# Nanobody mutants against a YbjN domain-containing protein

Target, a YbjN domain-containing protein from Paracoccaceae: MPAVCAVLAGAAACSGVPAGFERPEQPVPTPEGYVDASDPQPISEIAWRYGPAPWRTDAMGDPRIEAEMAGIPYAIEFYGCDQGQGCTDLRFVTRADLRDSDDPDKPASRQARVWQANRWNLERRFGKVSAGEEPGELILEMNATLAGGVTRQNLDAWFDWWRVALTEFQDFTAR

Starting nanobody, numbered sequentially along the chain: EVQLVESGGGVVQPGGSLRLSCVASRITVSSNVMAWYRQTPGNQRDWLATITTDGTTSYADSVKGRFTVSRDNAKNTVYLQMNSLRPEDTALYYCRDGDDDYWGQGTLVTVSS

Structure prediction before any mutation:
Amino acid sequence: MPAVCAVLAGAAACSGVPAGFERPEQPVPTPEGYVDASDPQPISEIAWRYGPAPWRTDAMGDPRIEAEMAGIPYAIEFYGCDQGQGCTDLRFVTRADLRDSDDPDKPASRQARVWQANRWNLERRFGKVSAGEEPGELILEMNATLAGGVTRQNLDAWFDWWRVALTEFQDFTAR
Amino acid sequence: EVQLVESGGGVVQPGGSLRLSCVASRITVSSNVMAWYRQTPGNQRDWLATITTDGTTSYADSVKGRFTVSRDNAKNTVYLQMNSLRPEDTALYYCRDGDDDYWGQGTLVTVSS
Repeated sequence: MPAVCAVLAGAAACSGVPAGFERPEQPVPTPEGYVDASDPQPISEIAWRYGPAPWRTDAMGDPRIEAEMAGIPYAIEFYGCDQGQGCTDLRFVTRADLRDSDDPDKPASRQARVWQANRWNLERRFGKVSAGEEPGELILEMNATLAGGVTRQNLDAWFDWWRVALTEFQDFTAR
Repeated sequence: EVQLVESGGGVVQPGGSLRLSCVASRITVSSNVMAWYRQTPGNQRDWLATITTDGTTSYADSVKGRFTVSRDNAKNTVYLQMNSLRPEDTALYYCRDGDDDYWGQGTLVTVSS
């Protein structure tokens, strides 16, 4: 009976106690001294080392950090959440507007954006570029799972790689 | 109610120095991310420096090497030491509690010959 409540909510389980001998599985808590994505506050504090990084709840109820590095805006989105809580993964993301090479008043074509995205992806280990759905849009993203907890030093390394990717992306999208 | 009170602004010649202070009440500066911003007329407030709860500091490129953020936990005060001041540093300077989005009233710094 309690398991029926959890089917549509992914890994979440109802509070009912099943009849029988076996206990319901419990998620393994993040070890003390480690960071996970379940609380946006420590993530935001690390991001503040690189520039302003206040966080809020987005329209879907999930945490979102709106930040900058070297004056370049980006966001950290939280994924693997259960109704805005217990999130496990971070998505660093920024967007650029690529102009047509012959006419800066026009957005770059989809073909040109796909070509540029593939060129980025062939040349770089951190950060994935995609042609977005909006005219001219290129999206740089980097995804990190914090499931099970990570050290703060490990998370600093993700932020350092994001800083490199973000600044190279700005140069890459400049003509 | 949380209050952040900036002081130490004034008029200084180019190349000069000033130290700004931000005295906090109803929050503890060592338990919050604290930041300095500045604003010129007609523009948004620009981030300058942050001191995090563990004491790590960071700076915008425009002030790195010239400005230093620090705090005195016993006085519940955050400082901004500004050296090698330039005319473009002329602005209203604000202290911010980055965790709870509280701002001070600002203190004016004018750098002019």

All structures and effects on binding described here are computed predictions, not measurements.

## Mutant 1: Arg32 and Leu52

With arginine in place of Asn32 in CDR1 and leucine in place of Thr52 in CDR2, predicted binding is improved over the starting design. Position 32 has no stable contact before or after. Thr52 lies against the target's Glu45, whereas leucine rests on Trp48 and Arg49 of the same helix, probably a good match for a nonpolar side chain. The binder loses backbone hydrogen bonds linking Thr53 to the target's Glu45 and Ser58 to its Arg49. Neither change is tested alone, and both enter the reference, the best design so far.

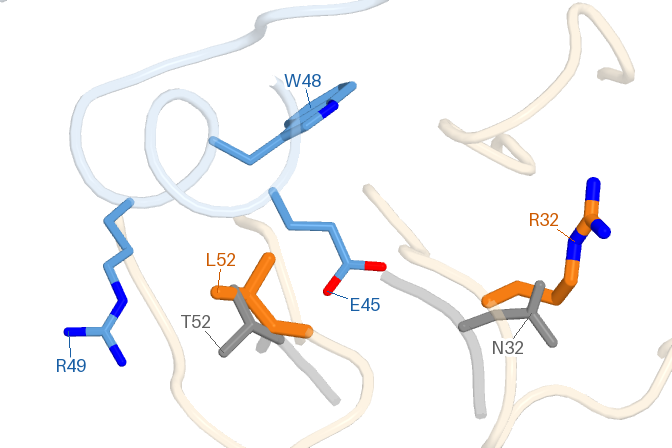
Leucine in place of Thr52 and arginine in place of Asn32, with target Glu45, Trp48 and Arg49; old side chains are gray, new ones orange and target residues blue. Only one of the repeated predictions is pictured each time, with dashes for its possible hydrogen bonds; only those that persist from model to model count as bonds in the text.

## Mutant 2: Lys52

Lysine in place of Leu52 greatly reduces predicted binding. The mutant has no reliable pose. Leucine lies on the target's Trp48 and Arg49, so a long, positive side chain here may be crowded or repelled by the arginine.

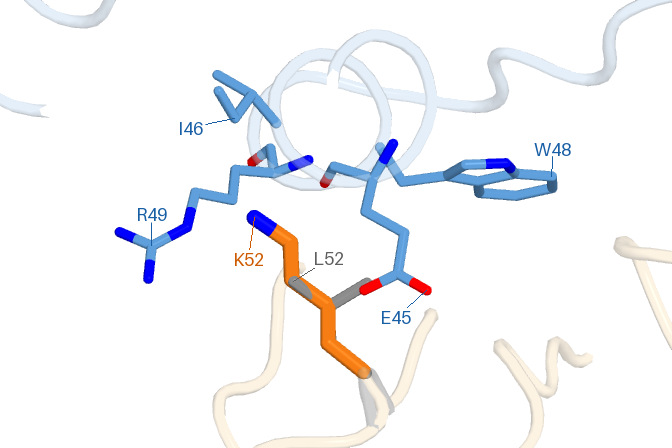
Lysine in place of Leu52, overlaid on the reference pose, with target Glu45, Ile46, Trp48 and Arg49.

## Mutant 3: Leu33, Ile35, Leu96 and Thr99

This mutant has leucine in place of Val33 and isoleucine in place of Ala35 in CDR1, with leucine in place of Arg96 and threonine in place of Asp99 in CDR3. Predicted binding is sharply reduced, and the binding mode is uncertain. In the reference, Val33 and Ala35 both touch the target's Trp48, and larger residues may crowd its ring. Arg96's contact with the target's Pro54 and Asp99's hydrogen bond to its Gln41 are also at stake.

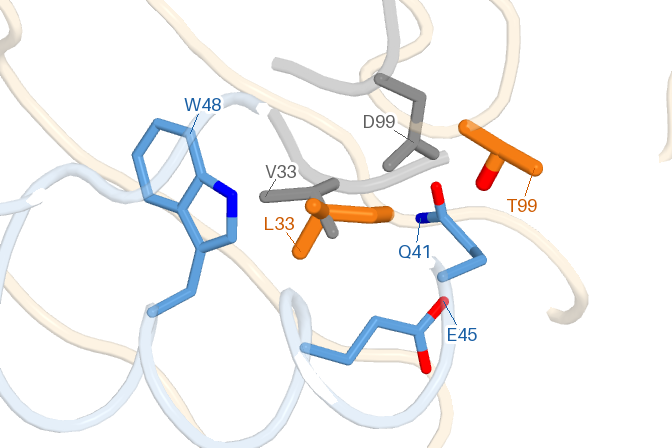
Leucine in place of Val33 and threonine in place of Asp99, with target Gln41, Glu45 and Trp48.

## Mutant 4: His52, Asp56, Tyr58 and Met96

Histidine in place of Leu52, aspartate in place of Thr56, tyrosine in place of Ser58 and methionine in place of Arg96 together leave predicted binding much reduced. No dependable complex emerges. The original CDR2 residues all lie against the target's Arg49, with Thr56 hydrogen-bonded to it. The new rings may not fit there, although no single change can be blamed.

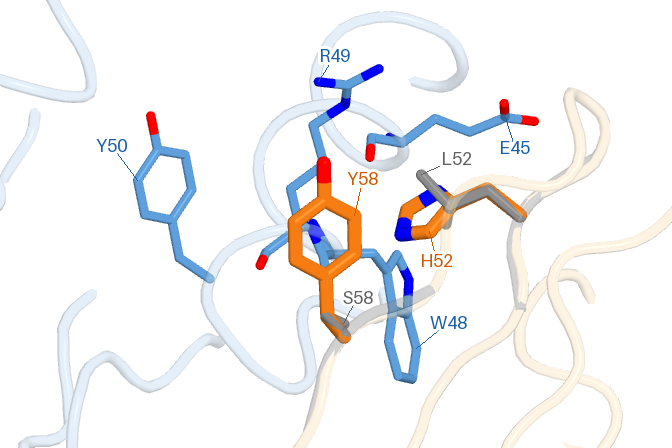
Histidine in place of Leu52 and tyrosine in place of Ser58, overlaid on the reference pose, with target Glu45, Trp48, Arg49 and Tyr50.

## Mutant 5: Ile33 and Tyr52

With isoleucine in place of Val33 and tyrosine in place of Leu52, predicted binding is strongly reduced. Both original residues touch the target's Trp48 and both replacements are larger. Crowding is plausible, but there is no trustworthy pose to confirm it.

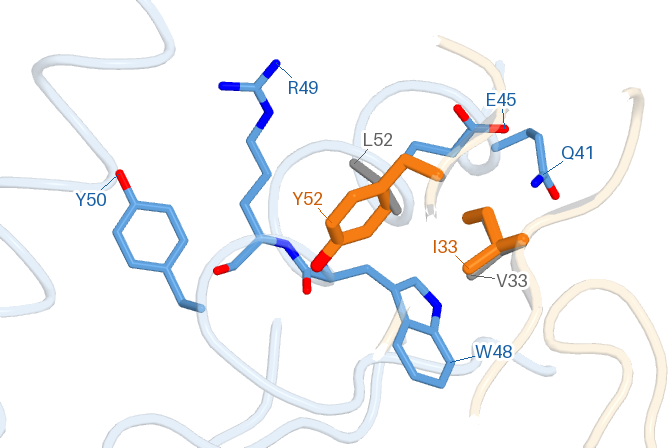
Tyrosine in place of Leu52 and isoleucine in place of Val33, overlaid on the reference pose, with target Gln41, Glu45, Trp48, Arg49 and Tyr50.

## Mutant 6: Trp96 and Ser98

Tryptophan in place of Arg96 and serine in place of Gly98, both in CDR3, greatly reduce predicted binding. The nanobody cannot be placed with confidence. Arg96 rests on the target's Pro54, while Gly98 only grazes Trp48 and Pro54. The loop may need glycine's flexibility or lack room for a rigid ring.

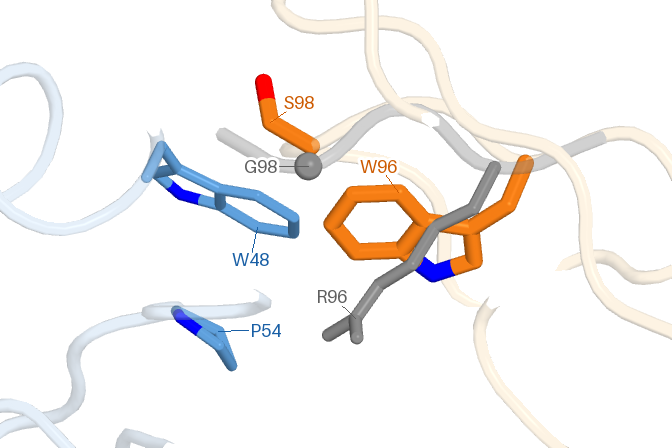
Tryptophan in place of Arg96 and serine in place of Gly98, with target Trp48 and Pro54.

## Mutant 7: His54

Histidine in place of Asp54 in CDR2 is enough to reduce predicted binding severely. Aspartate forms a salt bridge with the target's Arg49, which a mostly neutral histidine cannot reproduce. The mutant finds no convincing pose, suggesting that this charge pair anchors the interface.

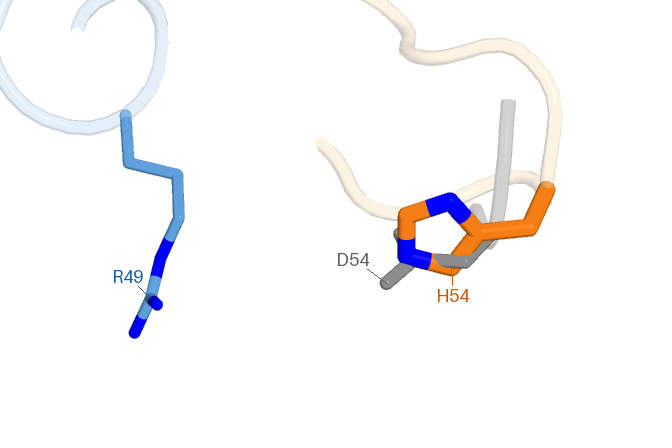
Histidine in place of Asp54, with target Arg49.

## Mutant 8: Gln53, Trp54, Phe96 and Ile98

Here the binder has glutamine in place of Thr53, tryptophan in place of Asp54, phenylalanine in place of Arg96 and isoleucine in place of Gly98. Predicted binding is far reduced, with the pose unresolved. Losing the salt bridge to the target's Arg49 could suffice, but the changes also disturb Thr53's hydrogen-bonding position at the target's Glu45 and add bulk near its Pro54.

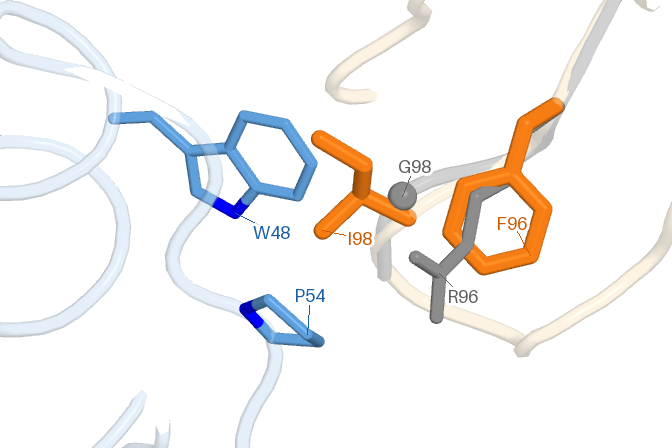
Isoleucine in place of Gly98 and phenylalanine in place of Arg96, overlaid on the reference pose, with target Trp48 and Pro54.

## Mutant 9: Trp52 and Trp56

Tryptophan in place of both Leu52 and Thr56 markedly reduces predicted binding. No credible pose remains. Such large rings probably cannot fit around the target's Arg49, and Thr56's hydroxyl, a hydrogen-bonding partner for that arginine, is gone.

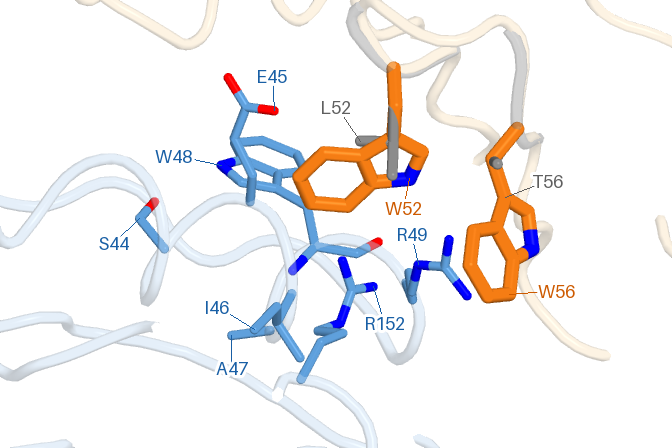
Tryptophan in place of Leu52 and Thr56, overlaid on the reference pose, with target Ser44 through Arg49 and Arg152.

## Mutant 10: Val52

Valine in place of Leu52 leaves predicted binding essentially unchanged. The shorter side chain only brushes the target's Glu45 and Trp48. The binder's Tyr37 gains contact with the target's Pro52, while its Arg96 leaves the target's Pro54. Leucine's fuller packing thus appears dispensable, though the reference retains it.

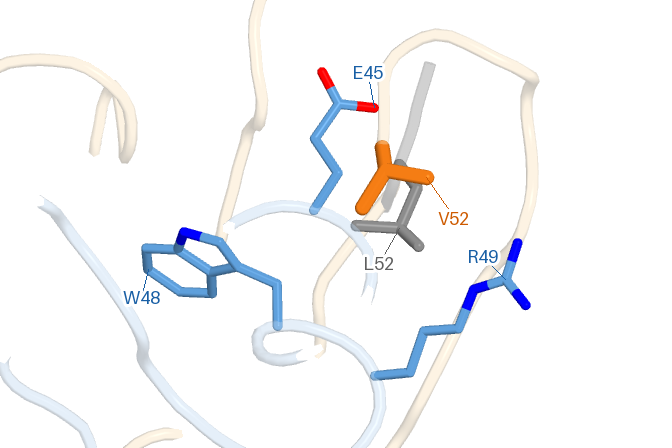
Valine in place of Leu52, with target Glu45, Trp48 and Arg49.

## Mutant 11: Asn53 and Tyr99

With asparagine in place of Thr53 and tyrosine in place of Asp99, predicted binding is greatly reduced. Asparagine loses threonine's hydrogen bond to the target's Glu45. Tyrosine gives up the hydrogen bond to the target's Gln41, but lies against Gln41 and Glu45, bonds to the latter and removes a like-charge pairing with it. These gains evidently do not compensate, perhaps because the hydroxyl at position 53 matters more.

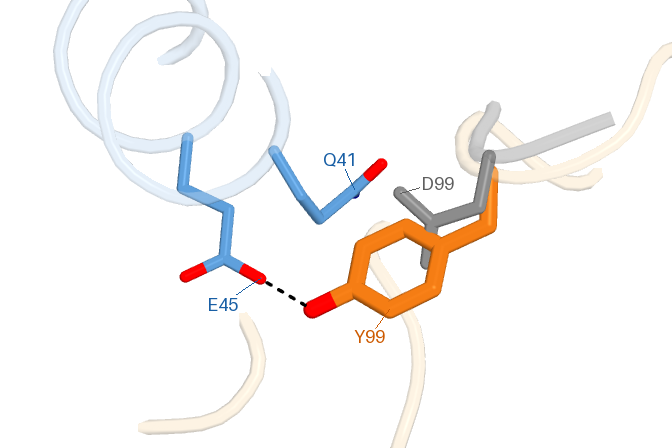
Tyrosine in place of Asp99, with target Gln41 and Glu45.

## Mutant 12: Pro35 and Gly52

Proline in place of Ala35 and glycine in place of Leu52 reduce predicted binding steeply. The model settles on no clear pose. Both original residues contact the target's Trp48; glycine removes a side chain there, and proline may distort the binder's strand.

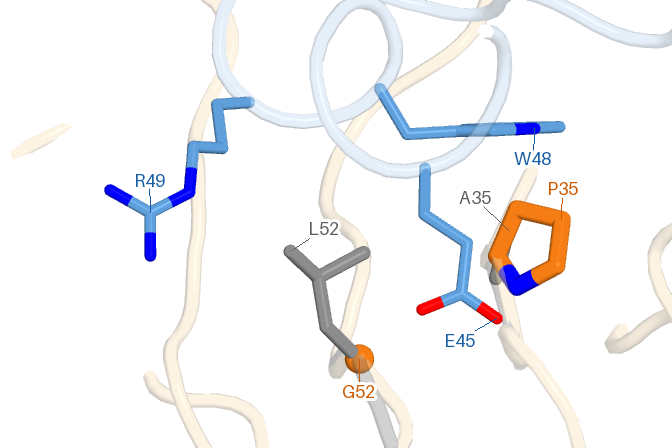
Glycine in place of Leu52 and proline in place of Ala35, overlaid on the reference pose, with target Glu45, Trp48 and Arg49.

## Mutant 13: Asp98 and Glu99

With aspartate in place of Gly98 and glutamate in place of Asp99, predicted binding is heavily reduced and the pose is in doubt. Asp99 already sits near the target's negative Glu45, so more acid in this loop may increase repulsion. Losing glycine could also contribute.

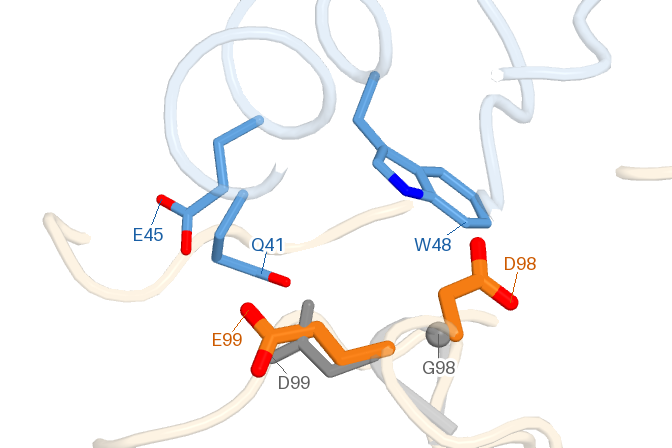
Glutamate in place of Asp99 and aspartate in place of Gly98, overlaid on the reference pose, with target Gln41, Glu45 and Trp48.

## Mutant 14: Ile33, Ser50, Asp58 and Lys98

This mutant carries isoleucine in place of Val33, serine in place of Thr50, aspartate in place of Ser58 and lysine in place of Gly98. Predicted binding is much reduced. All the original residues border the target's Trp48, with Ser58 hydrogen-bonded to its backbone. Without a reliable pose, the cause remains open.

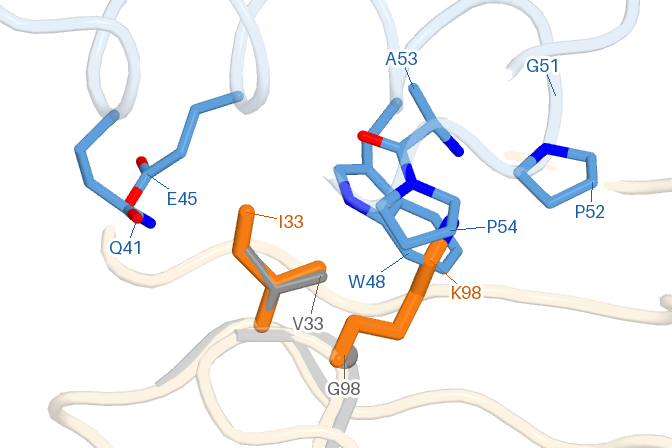
Isoleucine in place of Val33 and lysine in place of Gly98, overlaid on the reference pose, with target Gln41, Glu45, Trp48 and Gly51 through Pro54.

## Mutant 15: Thr52, Ser53, Ser56 and Leu99

Threonine in place of Leu52, serine in place of both Thr53 and Thr56, and leucine in place of Asp99 together improve predicted binding. The restored Thr52 touches the target only lightly. Ser53 keeps the hydrogen bond to the target's Glu45 and adds a backbone one, while Ser56 stays against Arg49 without bonding to it. Leu99 gives up aspartate's hydrogen bond to the target's Gln41 and rests on Glu45. Relief of charge repulsion may help, but no change is isolated. This mutant becomes the reference.

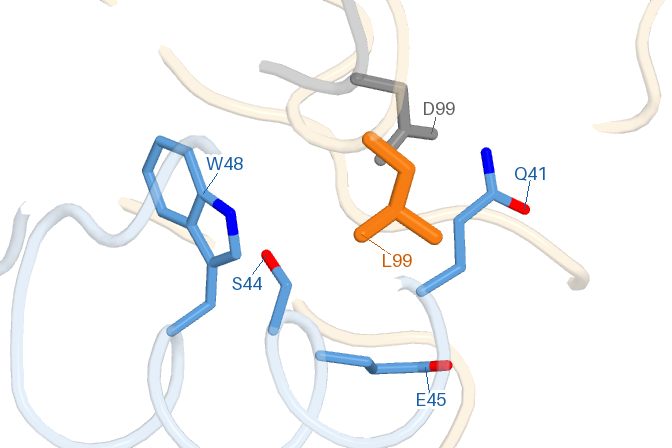
Leucine in place of Asp99, with target Gln41, Ser44, Glu45 and Trp48.

## Mutant 16: Asn50

Asparagine in place of Thr50 in CDR2 improves predicted binding. Like threonine, it lies against the target's Trp48, but it also hydrogen-bonds to that residue's backbone. The longer polar side chain appears to seat CDR2 better: Thr52 now rests on Trp48, Ser56 bonds to the target's Arg49, and Ser58 bonds to the arginine's backbone. The change is kept.

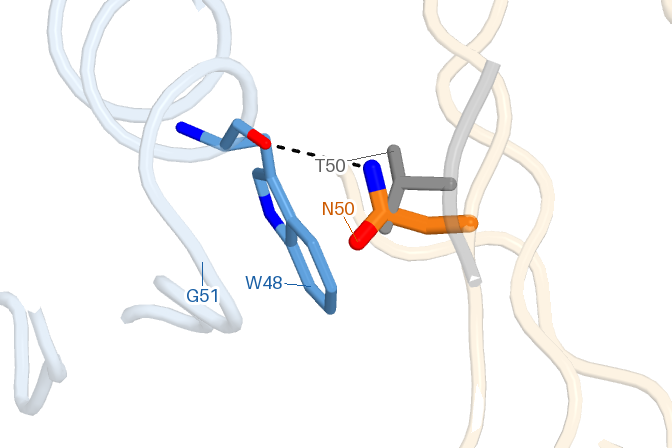
Asparagine in place of Thr50, with target Trp48 and Gly51.

## Final design and target preferences

Mutant 16 is the best design overall, with a confidently modelled interface and predicted binding greatly improved over the start. It retains Arg32, Ser53, Ser56, Leu99 and Asn50.

Final sequence: EVQLVESGGGVVQPGGSLRLSCVASRITVSSRVMAWYRQTPGNQRDWLANITSDGSTSYADSVKGRFTVSRDNAKNTVYLQMNSLRPEDTALYYCRDGLDDYWGQGTLVTVSS

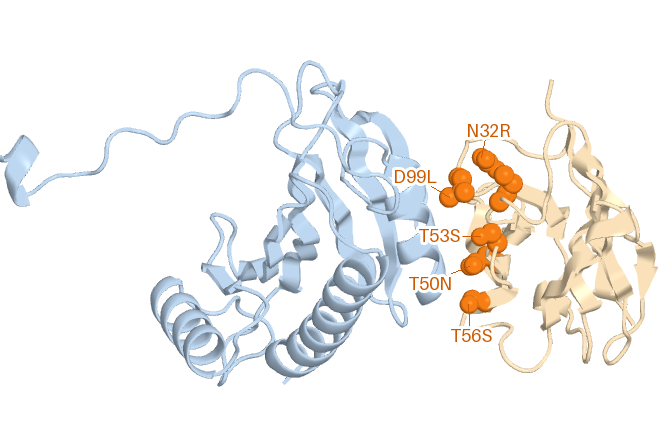
The final complex, with the target pale blue, the binder pale orange and side chains that differ from the start as orange spheres.

The predictions favor a close fit to the target helix carrying Glu45, Trp48 and Arg49. Around Trp48, that means compact binder residues at 33 and 35, asparagine at 50, and threonine, valine or leucine at 52. Glu45 suits a small hydroxyl at binder position 53, and Arg49 suits aspartate at 54 with small hydroxyls at 56 and 58.

At the edges, the binder's framework Trp47 covers the target's Gly51 and Pro52, and Arg96 meets its Pro54. In CDR3, the favored design bonds the Gly98 backbone to the target's Trp48 and sets an uncharged Leu99 against Gln41, Ser44 and Glu45.

The clearest things to avoid are lysine at 52 and loss of the acid at 54. Aromatic rings in CDR2, larger residues at 33 or 35, replacement of Arg96 or Gly98, and extra acid near the target's Glu45 also appear unfavorable, though only in mutants combining several changes.